The starting design was an antibody Fv directed at a bacterial DNA-binding transcriptional regulator of the PadR family. All structures and binding effects described here were computed, not measured.

Target sequence: MREFLRGAVRLHILHHAAEQEIHGAWMTEELARHGYAISPGTLYPTLHRLEAEGLLTSEQRTVDGRVRRVYRATEAGRAALAEDRRALAELARELLPDLD

Starting design: VH: QVQLVQSGAEVKKPGASVKVSCKASGYTFTSHGINWMRQAPGQGLEWMGWIGTKYGYPKYADKFQGRVTFTLDTSISTAYMELSRLRSDDTAVYYCARHNHFDFSLDYWGQGTLVTVSS VL: DVVMTQSPLSLPVTLGQPASISCRSSQSLEDDDGISYLHWYLQKPGQSPQLLIYKASNRASGVPDRFSGSGSGTDFTLKISRVEAEDVGVYYCMQSFFDQPTFGQGTKLEIK

Structure prediction before any mutation:
């Protein structure tokens, strides 16, 4: 169960980062709204790891008078998201056949 | 208005279990997690763990892992904490509190439930 | 484990005078965007704790403006500009930056 939830968090991060620039505080709030038990102190290392894997890139920017680190998906990140979405769809078809 | 109402005081013998309820009202129950804390007489606050109310996934403080279980009944907006193999040093007031998903504070607290463990 | 250390542990204050409570964290509570996940609670005699300050410096709804919070990273301060009788109780800081939230030991404020 814990491993599945980690995968769901990865998917959420890649999905949002592919659609828009995100910053960590926003992402922690978004995940908490969905009931995921992830703290800022766990989320930030996850973002850093995805960047080290080449799936995200980041830069520092001034937003509303405050310096923030913003993340976005790379081409590799978008490809990983597409692969993850296909795997999820296949699993859902096998495990949840009534969703057709 | 947001309100958390807990079950009444309990007296238990060592080795027993206790189950405390926390009924939420005034907000969408599945939008905010529930934390559990305790406070021994004359002592400070101690975090016991948290449960996400959308999926019911708990996280326990290391000290309580294996003795505490958090559950939910979302149909009546209620969270439960069960502590097993009670000892006299488990005597405390037990609190539930709402996790605010915007600021990660504990913004609303239940009134507390005194659990006394004595032989 | 993240240790939260409050000082003083006992704080007698004359009515109408200022009060100041310190909270130090063994690890930084600051995110990449400069936000510190440090909160202050007051537990009045015989009551549940109530939120006073969230994210270091933001007053919770209904909290009088004589309460203010400051600090970032590892060092935080709660100030009461003029202590009133209703301010008596135990003050706790709490961090929610890490997976296991932790509280300070508490500071008992009382009128001398």
């Amino acid at each position: 169960m814990r491993e599945f939830l980690r995968g769901a968090v990865r998917l959420h991060i890649l999905h949002h980062a592919a659609e828009q620039e995100i910053h960590g505080a926003w992402m922690t709030e978004e995940l908490a709204r969905h009931g995921y038990a992830i703290s800022p102190g766990t989320l930030y290392p996850t973002l850093h790891r995805l960047e080290a894997e080449g799936l995200l890139t980041s830069e520092q920017r001034t937003v509303d008078g405050r310096v923030r680190r913003v993340y976005r998906a790379t081409e590799a990140g978008r490809a990983a998201l597409a692969e993850d979405r296909r795997a999820l769809a296949e699993l859902a078809r096998e495990l949840l056949p009534d969703l057709d | 208005q947001v309100q958390l109402v807990q079950s009444g005081a309990e007296v238990k013998k060592p080795g027993a279990s206790v189950k405390v309820s926390c009924k939420a009202s005034g907000y969408t129950f599945t939008s905010h997690g529930i934390n559990w804390m305790r406070q021994a007489p004359g002592q400070g606050l101690e975090w016991m763990g948290w449960i996400g109310t959308k999926y019911g996934y708990p996280k326990y403080a290391d000290k309580f892992q294996g003795r505490v279980t958090f559950t939910l009944d979302t149909s009546i907006s209620t969270a439960y904490m069960e502590l097993s193999r009670l000892r006299s040093d488990d005597t405390a007031v037990y609190y539930c509190a709402r996790h605010n998903h915007f600021d990660f504070s504990l913004d609303y607290w239940g009134q507390g439930t005194l659990v006394t463990v004595s032989s | 484990d993240v240790v939260m250390t409050q000082s003083p542990l006992s704080l007698p204050v004359t009515l109408g005078q200022p009060a100041s409570i310190s909270c130090r964290s063994s690890q930084s509570l600051e995110d990449d965007d400069g936000i510190s996940y440090l909160h202050w609670y007051l537990q009045k005699p015989g009551q549940s704790p109530q939120l006073l300050i969230y994210k270091a410096s933001n007053r919770a709804s209904g909290v009088p403006d004589r309460f203010s919070g400051s600090g970032s990273g590892t060092d935080f301060t709660l100030k009461i500009s003029r202590v009133e009788a209703e301010d008596v109780g135990v003050y706790y800081c709490m961090q929610s930056f890490f997976d296991q939230p932790t509280f300070g030991q508490g500071t008992k404020l009382e009128i001398k």

Numbering is sequential along each chain. Binder residues are marked heavy or light; all others are the target's.

Heavy Trp50 lay against the target's loop at Tyr36 and Ala37, while heavy His101 and Phe104 met the helix around Ala32. Light Phe97 and Asp99 hydrogen-bonded to the stretch from Ser39 to Thr42. Light Asp31 and Asp32 flanked Tyr44, and light Asp33 formed a salt bridge with Arg68.

## Round 1

Changing heavy lysine 54 to serine, heavy phenylalanine 104 to glutamine and light aspartate 32 to valine left predicted binding about steady. Heavy Ser54 settled against Gly35, while heavy Gln104 kept Pro40 but lost Thr28 and Ala32. Light Val32 stayed on Tyr44 without the hydrogen bonds to His48 and Tyr71. The lost contacts may have been dispensable, or offset. The starting design was retained.

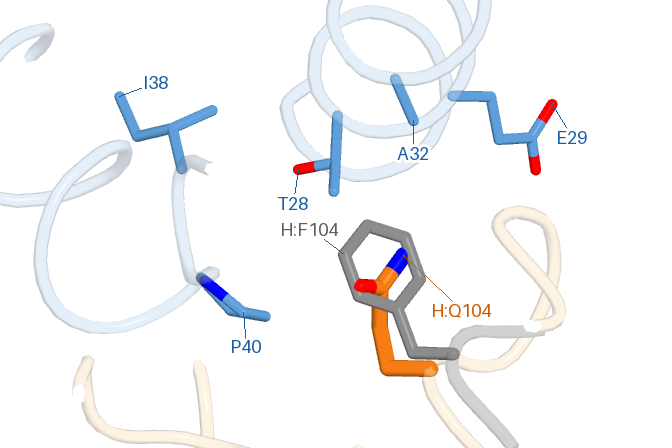
Heavy phenylalanine 104 (gray) to glutamine (orange), with target Thr28, Ala32 and Pro40 in blue. Each close-up shows one of several predicted models, with close polar atoms joined by dashes; only those that persist from model to model count as bonds in the text.

## Round 2

The variant with heavy lysine 54 to leucine, light aspartate 31 to leucine and light glycine 34 to glutamine was dropped for weaker predicted binding. Leucine could not reproduce light Asp31's hydrogen bond to Tyr44, a possible cause, since the other positions had only grazed the target. The new pose was uncertain.

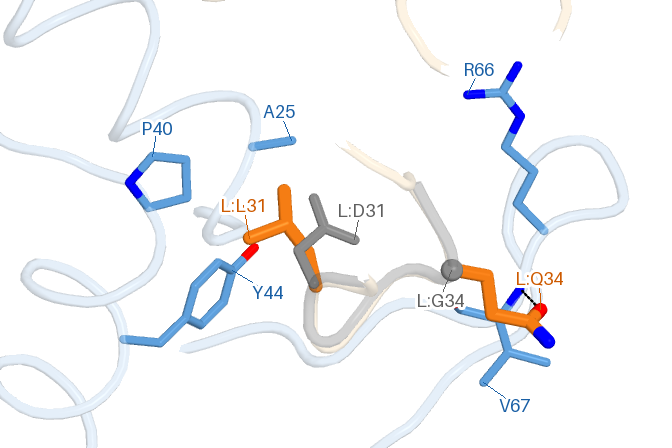
Light aspartate 31 to leucine and glycine 34 to glutamine, with target Tyr44 and Arg66.

## Round 3

Together, heavy histidine 101 to aspartate, light aspartate 31 to methionine and light phenylalanine 98 to glutamine decreased modelled affinity and were discarded. No reliable pose emerged. Light Asp31's bond to Tyr44 was presumably lost again, and a carboxylate may have packed poorly where heavy His101 had met Ala32 and Arg33.

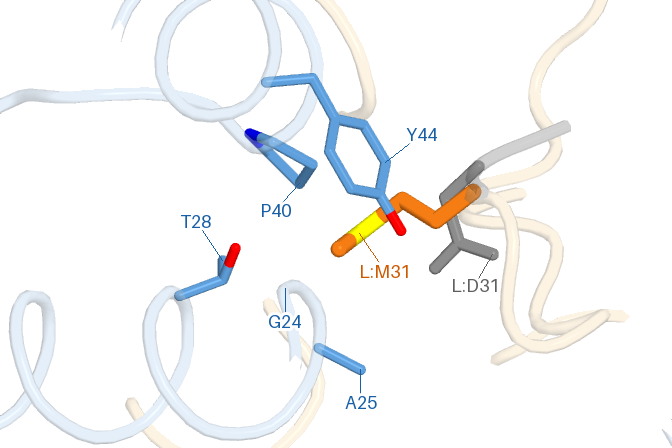
Light aspartate 31 to methionine, with target Pro40 and Tyr44.

## Round 4

Heavy tyrosine 55 to isoleucine, heavy tyrosine 57 to alanine and light tyrosine 37 to histidine were tried; predicted binding fell, and none was kept. These rings had respectively brushed His34, covered Met1 and Leu5, and rested on Pro40. Smaller side chains probably buried less surface, though the variant could not be placed reliably.

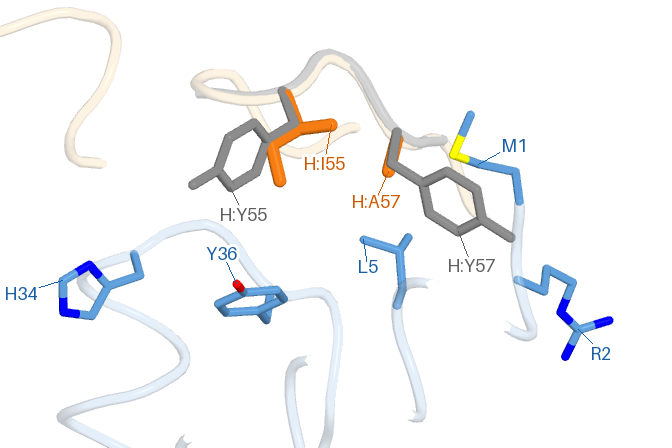
Heavy tyrosine 55 to isoleucine and tyrosine 57 to alanine, overlaid on the earlier pose with target Met1, Leu5 and His34.

## Round 5

The variant carrying heavy tryptophan 50 to glutamine, light tyrosine 37 to leucine and light serine 96 to tyrosine was predicted to bind worse and was set aside. Its placement was unresolved. Losing heavy Trp50's broad ring against Tyr36 and Ala37 may have hurt, as may reshaping the light chain beside Pro40.

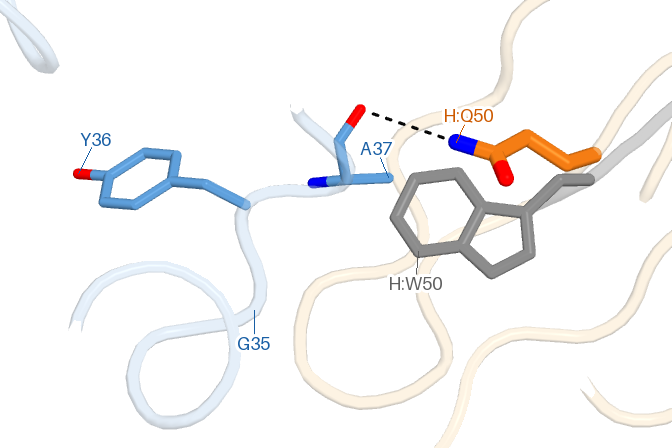
Heavy tryptophan 50 to glutamine, with target Gly35, Tyr36 and Ala37.

## Round 6

Within the light chain, tyrosine 37 to phenylalanine, phenylalanine 97 to serine and aspartate 99 to glutamine sharply decreased predicted affinity and were rejected. Light Phe97 had covered Pro40 and Gly41, and light Asp99 had hydrogen-bonded to Ser39 and Thr42. Serine offers little packing and glutamine alters reach and charge, but without a dependable pose this explanation remained tentative.

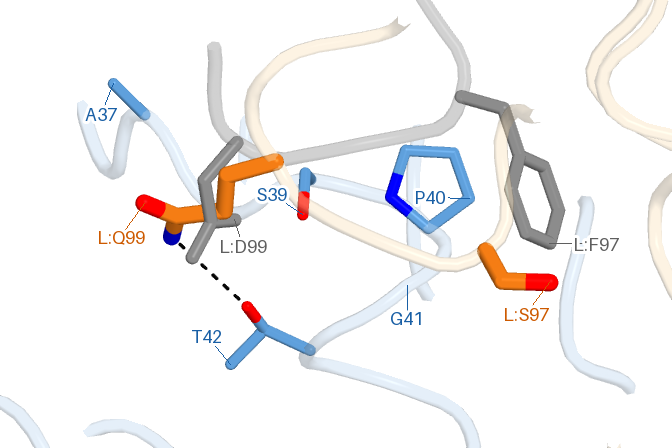
Light aspartate 99 to glutamine and phenylalanine 97 to serine, with target Ser39 through Thr42.

## Round 7

With heavy histidine 101 to glutamate, light aspartate 32 to leucine and light phenylalanine 97 to aspartate, computed binding fell steeply, so the starting design stayed. The pose was uncertain. Light Asp32's bonds to His48 and Tyr71 had seemed expendable in round 1, so suspicion fell more on the charges introduced where rings had met Ala32 and Pro40.

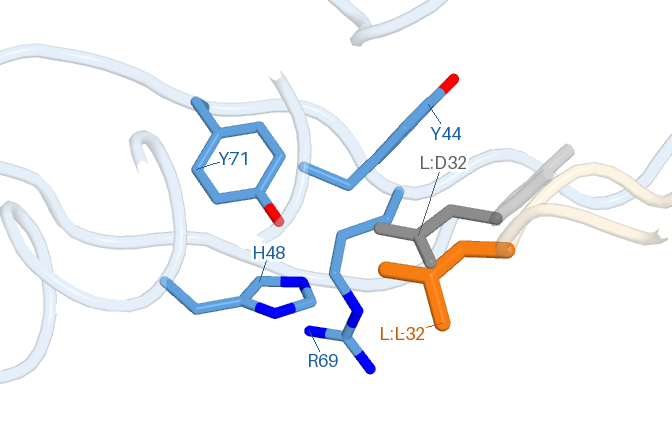
Light aspartate 32 to leucine, overlaid on the earlier pose with target Tyr44, His48 and Tyr71.

## Round 8

The variant taking heavy lysine 54, heavy phenylalanine 104 and light aspartate 31 each to tyrosine bound worse in the model and was dropped. It had no trustworthy placement. Extra bulk may have crowded heavy position 104 against Thr28 and Ala32, or disrupted light Asp31's fit with Tyr44.

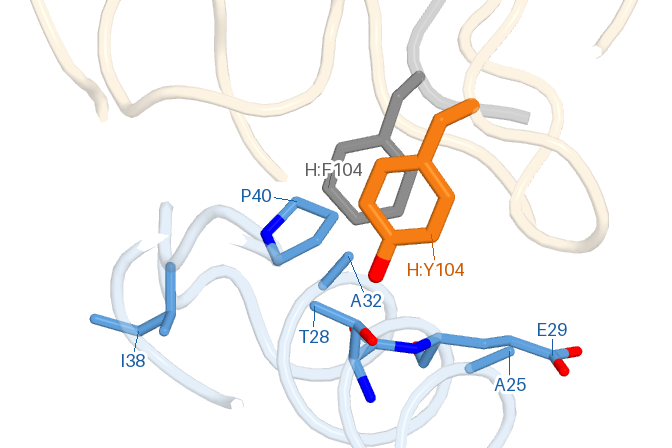
Heavy phenylalanine 104 to tyrosine, with target Thr28, Ala32 and Pro40.

## Round 9

Changing heavy tryptophan 50 to asparagine, heavy lysine 54 to tyrosine and light aspartate 32 to tyrosine lowered expected affinity, and nothing was carried forward. The new contacts could not be established, but small, polar asparagine was unlikely to replace heavy Trp50's packing against Tyr36 and Ala37.

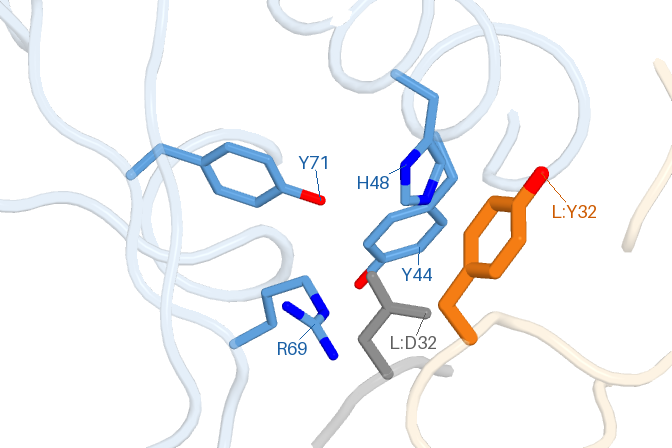
Light aspartate 32 to tyrosine, with target Tyr44, His48 and Tyr71.

## Round 10

Heavy glycine 52 to serine, heavy histidine 99 to tyrosine and light aspartate 33 to proline were tried; predicted binding dropped, leaving the starting design in place. Both heavy positions had only skimmed the target. Proline could not supply light Asp33's salt bridge to Arg68 or hydrogen bond to the Arg69 backbone, a plausible cost, though the pose was unresolved.

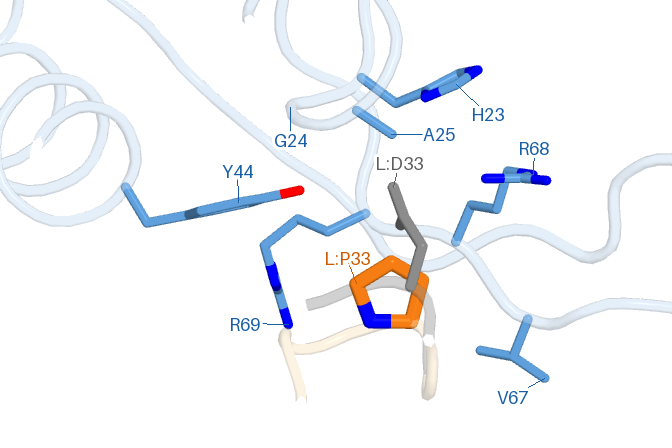
Light aspartate 33 to proline, overlaid on the earlier pose with target Tyr44, Arg68 and Arg69.

## Round 11

The variant with heavy histidine 101 to phenylalanine, heavy phenylalanine 102 to lysine and light tyrosine 37 to tryptophan was a keeper, predicted to bind far better. Heavy Phe101 still met Ala32 and Arg33, now with a more hydrophobic ring. Heavy Lys102 lay against Glu29, which its predecessor had hardly reached, and light Trp37 offered Pro40 a broader face. Heavy Tyr57 also gained contact with Gly35 and Tyr36.

Better packing and complementary charge may both have helped, but no change was tested alone. This became the best design so far.

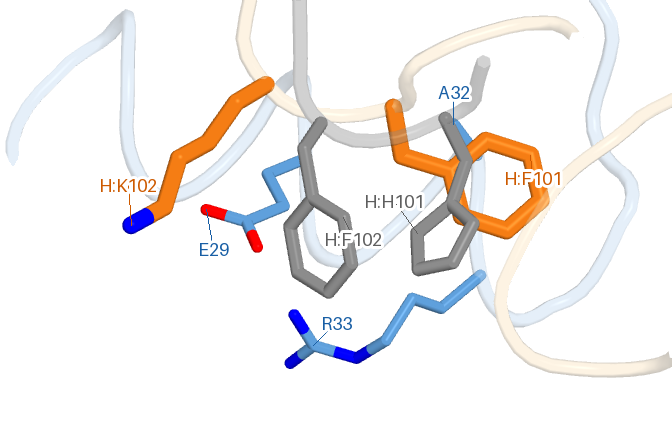
Heavy histidine 101 to phenylalanine and phenylalanine 102 to lysine, with target Glu29, Ala32 and Arg33.

## Round 12

Together, heavy tryptophan 50 to serine, heavy phenylalanine 101 to tyrosine and light phenylalanine 98 to glycine greatly decreased predicted affinity and were discarded. Heavy Ser50 lost hold of Tyr36 and Ala37, and heavy Lys59 also left Ala37. Heavy Tyr101 traded Arg33 for Glu29, while heavy Phe104 traded Ala32 for Ile38. Uncovering the target's loop seemed the likeliest cost.

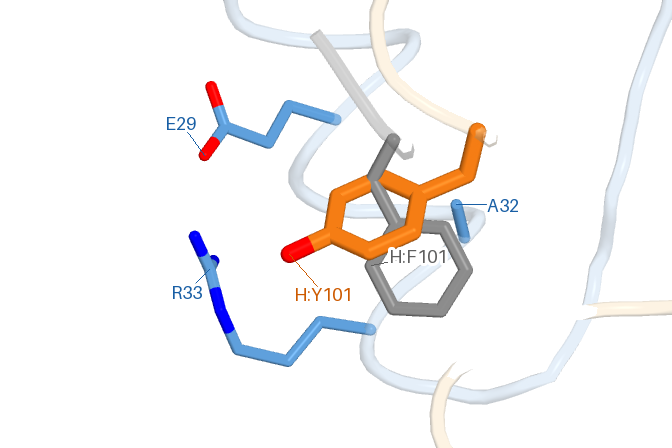
Heavy phenylalanine 101 to tyrosine, with target Glu29, Ala32 and Arg33.

## Round 13

Heavy phenylalanine 104 to arginine, light aspartate 32 to proline and light isoleucine 35 to aspartate were tried; predicted binding rose. Heavy Arg104 gave up Thr28 and Ala32, kept Pro40, and added packing on Ser39 and a hydrogen bond to the Ile38 backbone. Light Pro32 stayed against Tyr44 without the bond to His48. Light Asp35 formed salt bridges with Arg66 and Arg68, where isoleucine had made no lasting contact.

The new polar interactions plausibly outweighed the losses. All three changes joined those of round 11 in the best design so far.

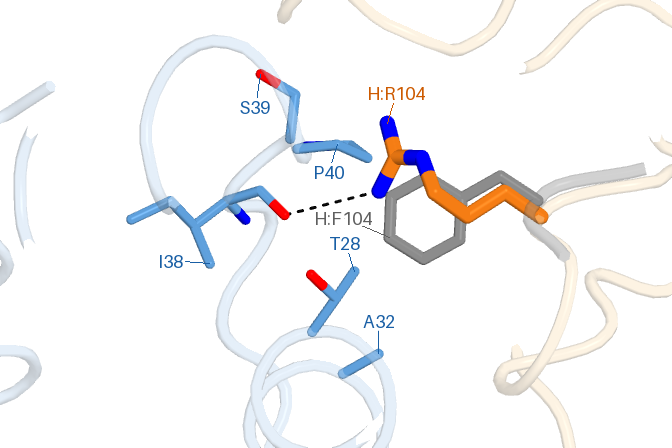
Heavy phenylalanine 104 to arginine, with target Ile38, Ser39 and Pro40.

## Round 14

The light-chain variant with aspartate 35 to alanine, phenylalanine 97 to leucine and aspartate 99 to tryptophan was dropped for much weaker predicted binding. Its pose was unreliable. Removing the carboxylates that had engaged Arg66, Arg68, Ser39 and Thr42 probably hurt, as may losing the ring over Pro40.

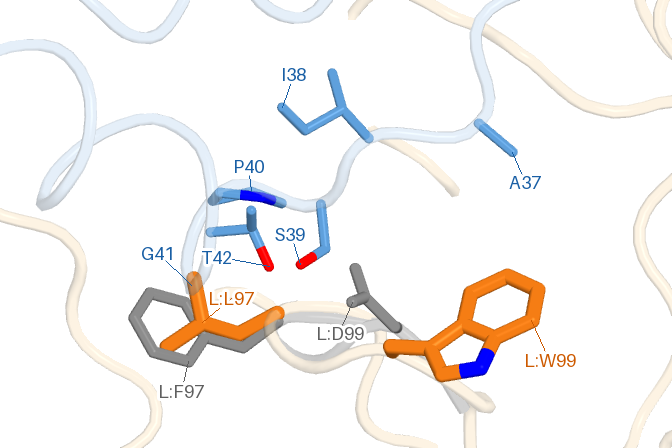
Light phenylalanine 97 to leucine and aspartate 99 to tryptophan, overlaid on the earlier pose with target Ser39 through Thr42.

## Round 15

Changing heavy tyrosine 57 to leucine, heavy phenylalanine 101 to proline and light tryptophan 37 to tyrosine decreased modelled affinity, so the round 13 design stood. Heavy Leu57 kept Tyr36 but lost Leu5 and Gly35, heavy Pro101 lost Ala32, and light Tyr37 stayed on Pro40. Light Asp33 exchanged a hydrogen bond to Tyr44 for a salt bridge with Arg68. Thinner packing apparently outweighed contacts gained elsewhere.

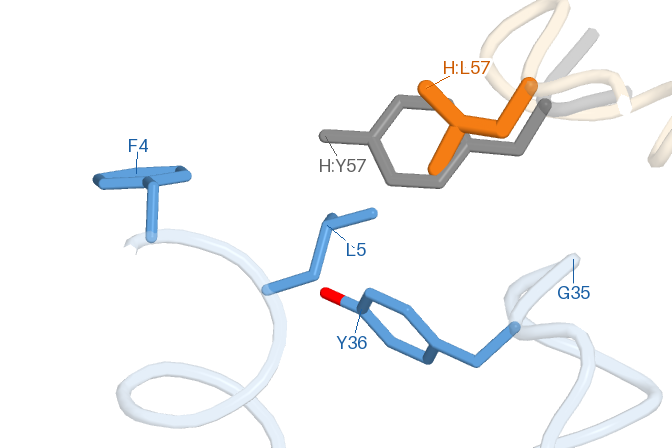
Heavy tyrosine 57 to leucine, with target Leu5, Gly35 and Tyr36.

## Round 16

With heavy tryptophan 50 to leucine, heavy lysine 54 to arginine and light phenylalanine 98 to leucine, predicted binding fell sharply, and none was kept. Heavy Trp50 had spanned Gly35 to Ala37, whereas leucine only grazed Ala37. Heavy Arg54 gained a hydrogen bond to the Arg33 backbone and light Asp33 a salt bridge with Arg68, but these seemingly could not replace the ring.

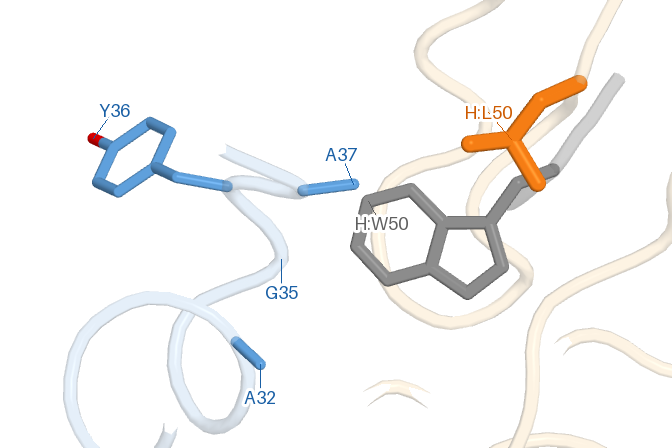
Heavy tryptophan 50 to leucine, with target Gly35, Tyr36 and Ala37.

## The final design and what the target wants

The best design overall combined the changes of rounds 11 and 13. It had a confidently modelled interface and was predicted to bind far better than the start.

Final design: VH: QVQLVQSGAEVKKPGASVKVSCKASGYTFTSHGINWMRQAPGQGLEWMGWIGTKYGYPKYADKFQGRVTFTLDTSISTAYMELSRLRSDDTAVYYCARHNFKDRSLDYWGQGTLVTVSS VL: DVVMTQSPLSLPVTLGQPASISCRSSQSLEDPDGDSWLHWYLQKPGQSPQLLIYKASNRASGVPDRFSGSGSGTDFTLKISRVEAEDVGVYYCMQSFFDQPTFGQGTKLEIK

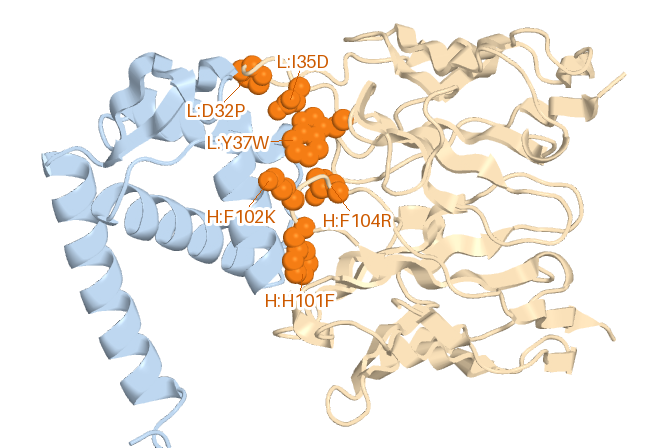
The final complex, with the target pale blue, the binder pale orange and side chains that differ from the start as orange spheres.

The predictions favored large aromatic side chains at heavy 50 and 57 over the target's Tyr36 loop, at heavy 101 against Ala32 and Arg33, and at light 37 and 97 around Pro40. They also favored matched polar groups: heavy Lys102 beside Glu29, heavy Arg104 at the Ile38 backbone, light Asp31 and Asp33 at Tyr44, light Asp35 facing Arg66 and Arg68, and light Asp99 at Ser39 and Thr42. Light 32 accommodated compact valine or proline.

Changes always came in groups, so these preferences were inferred. The predictions argued most consistently against shrinking heavy Trp50, replacing light Phe97, or giving up the short acidic side chains at light 31 and 99.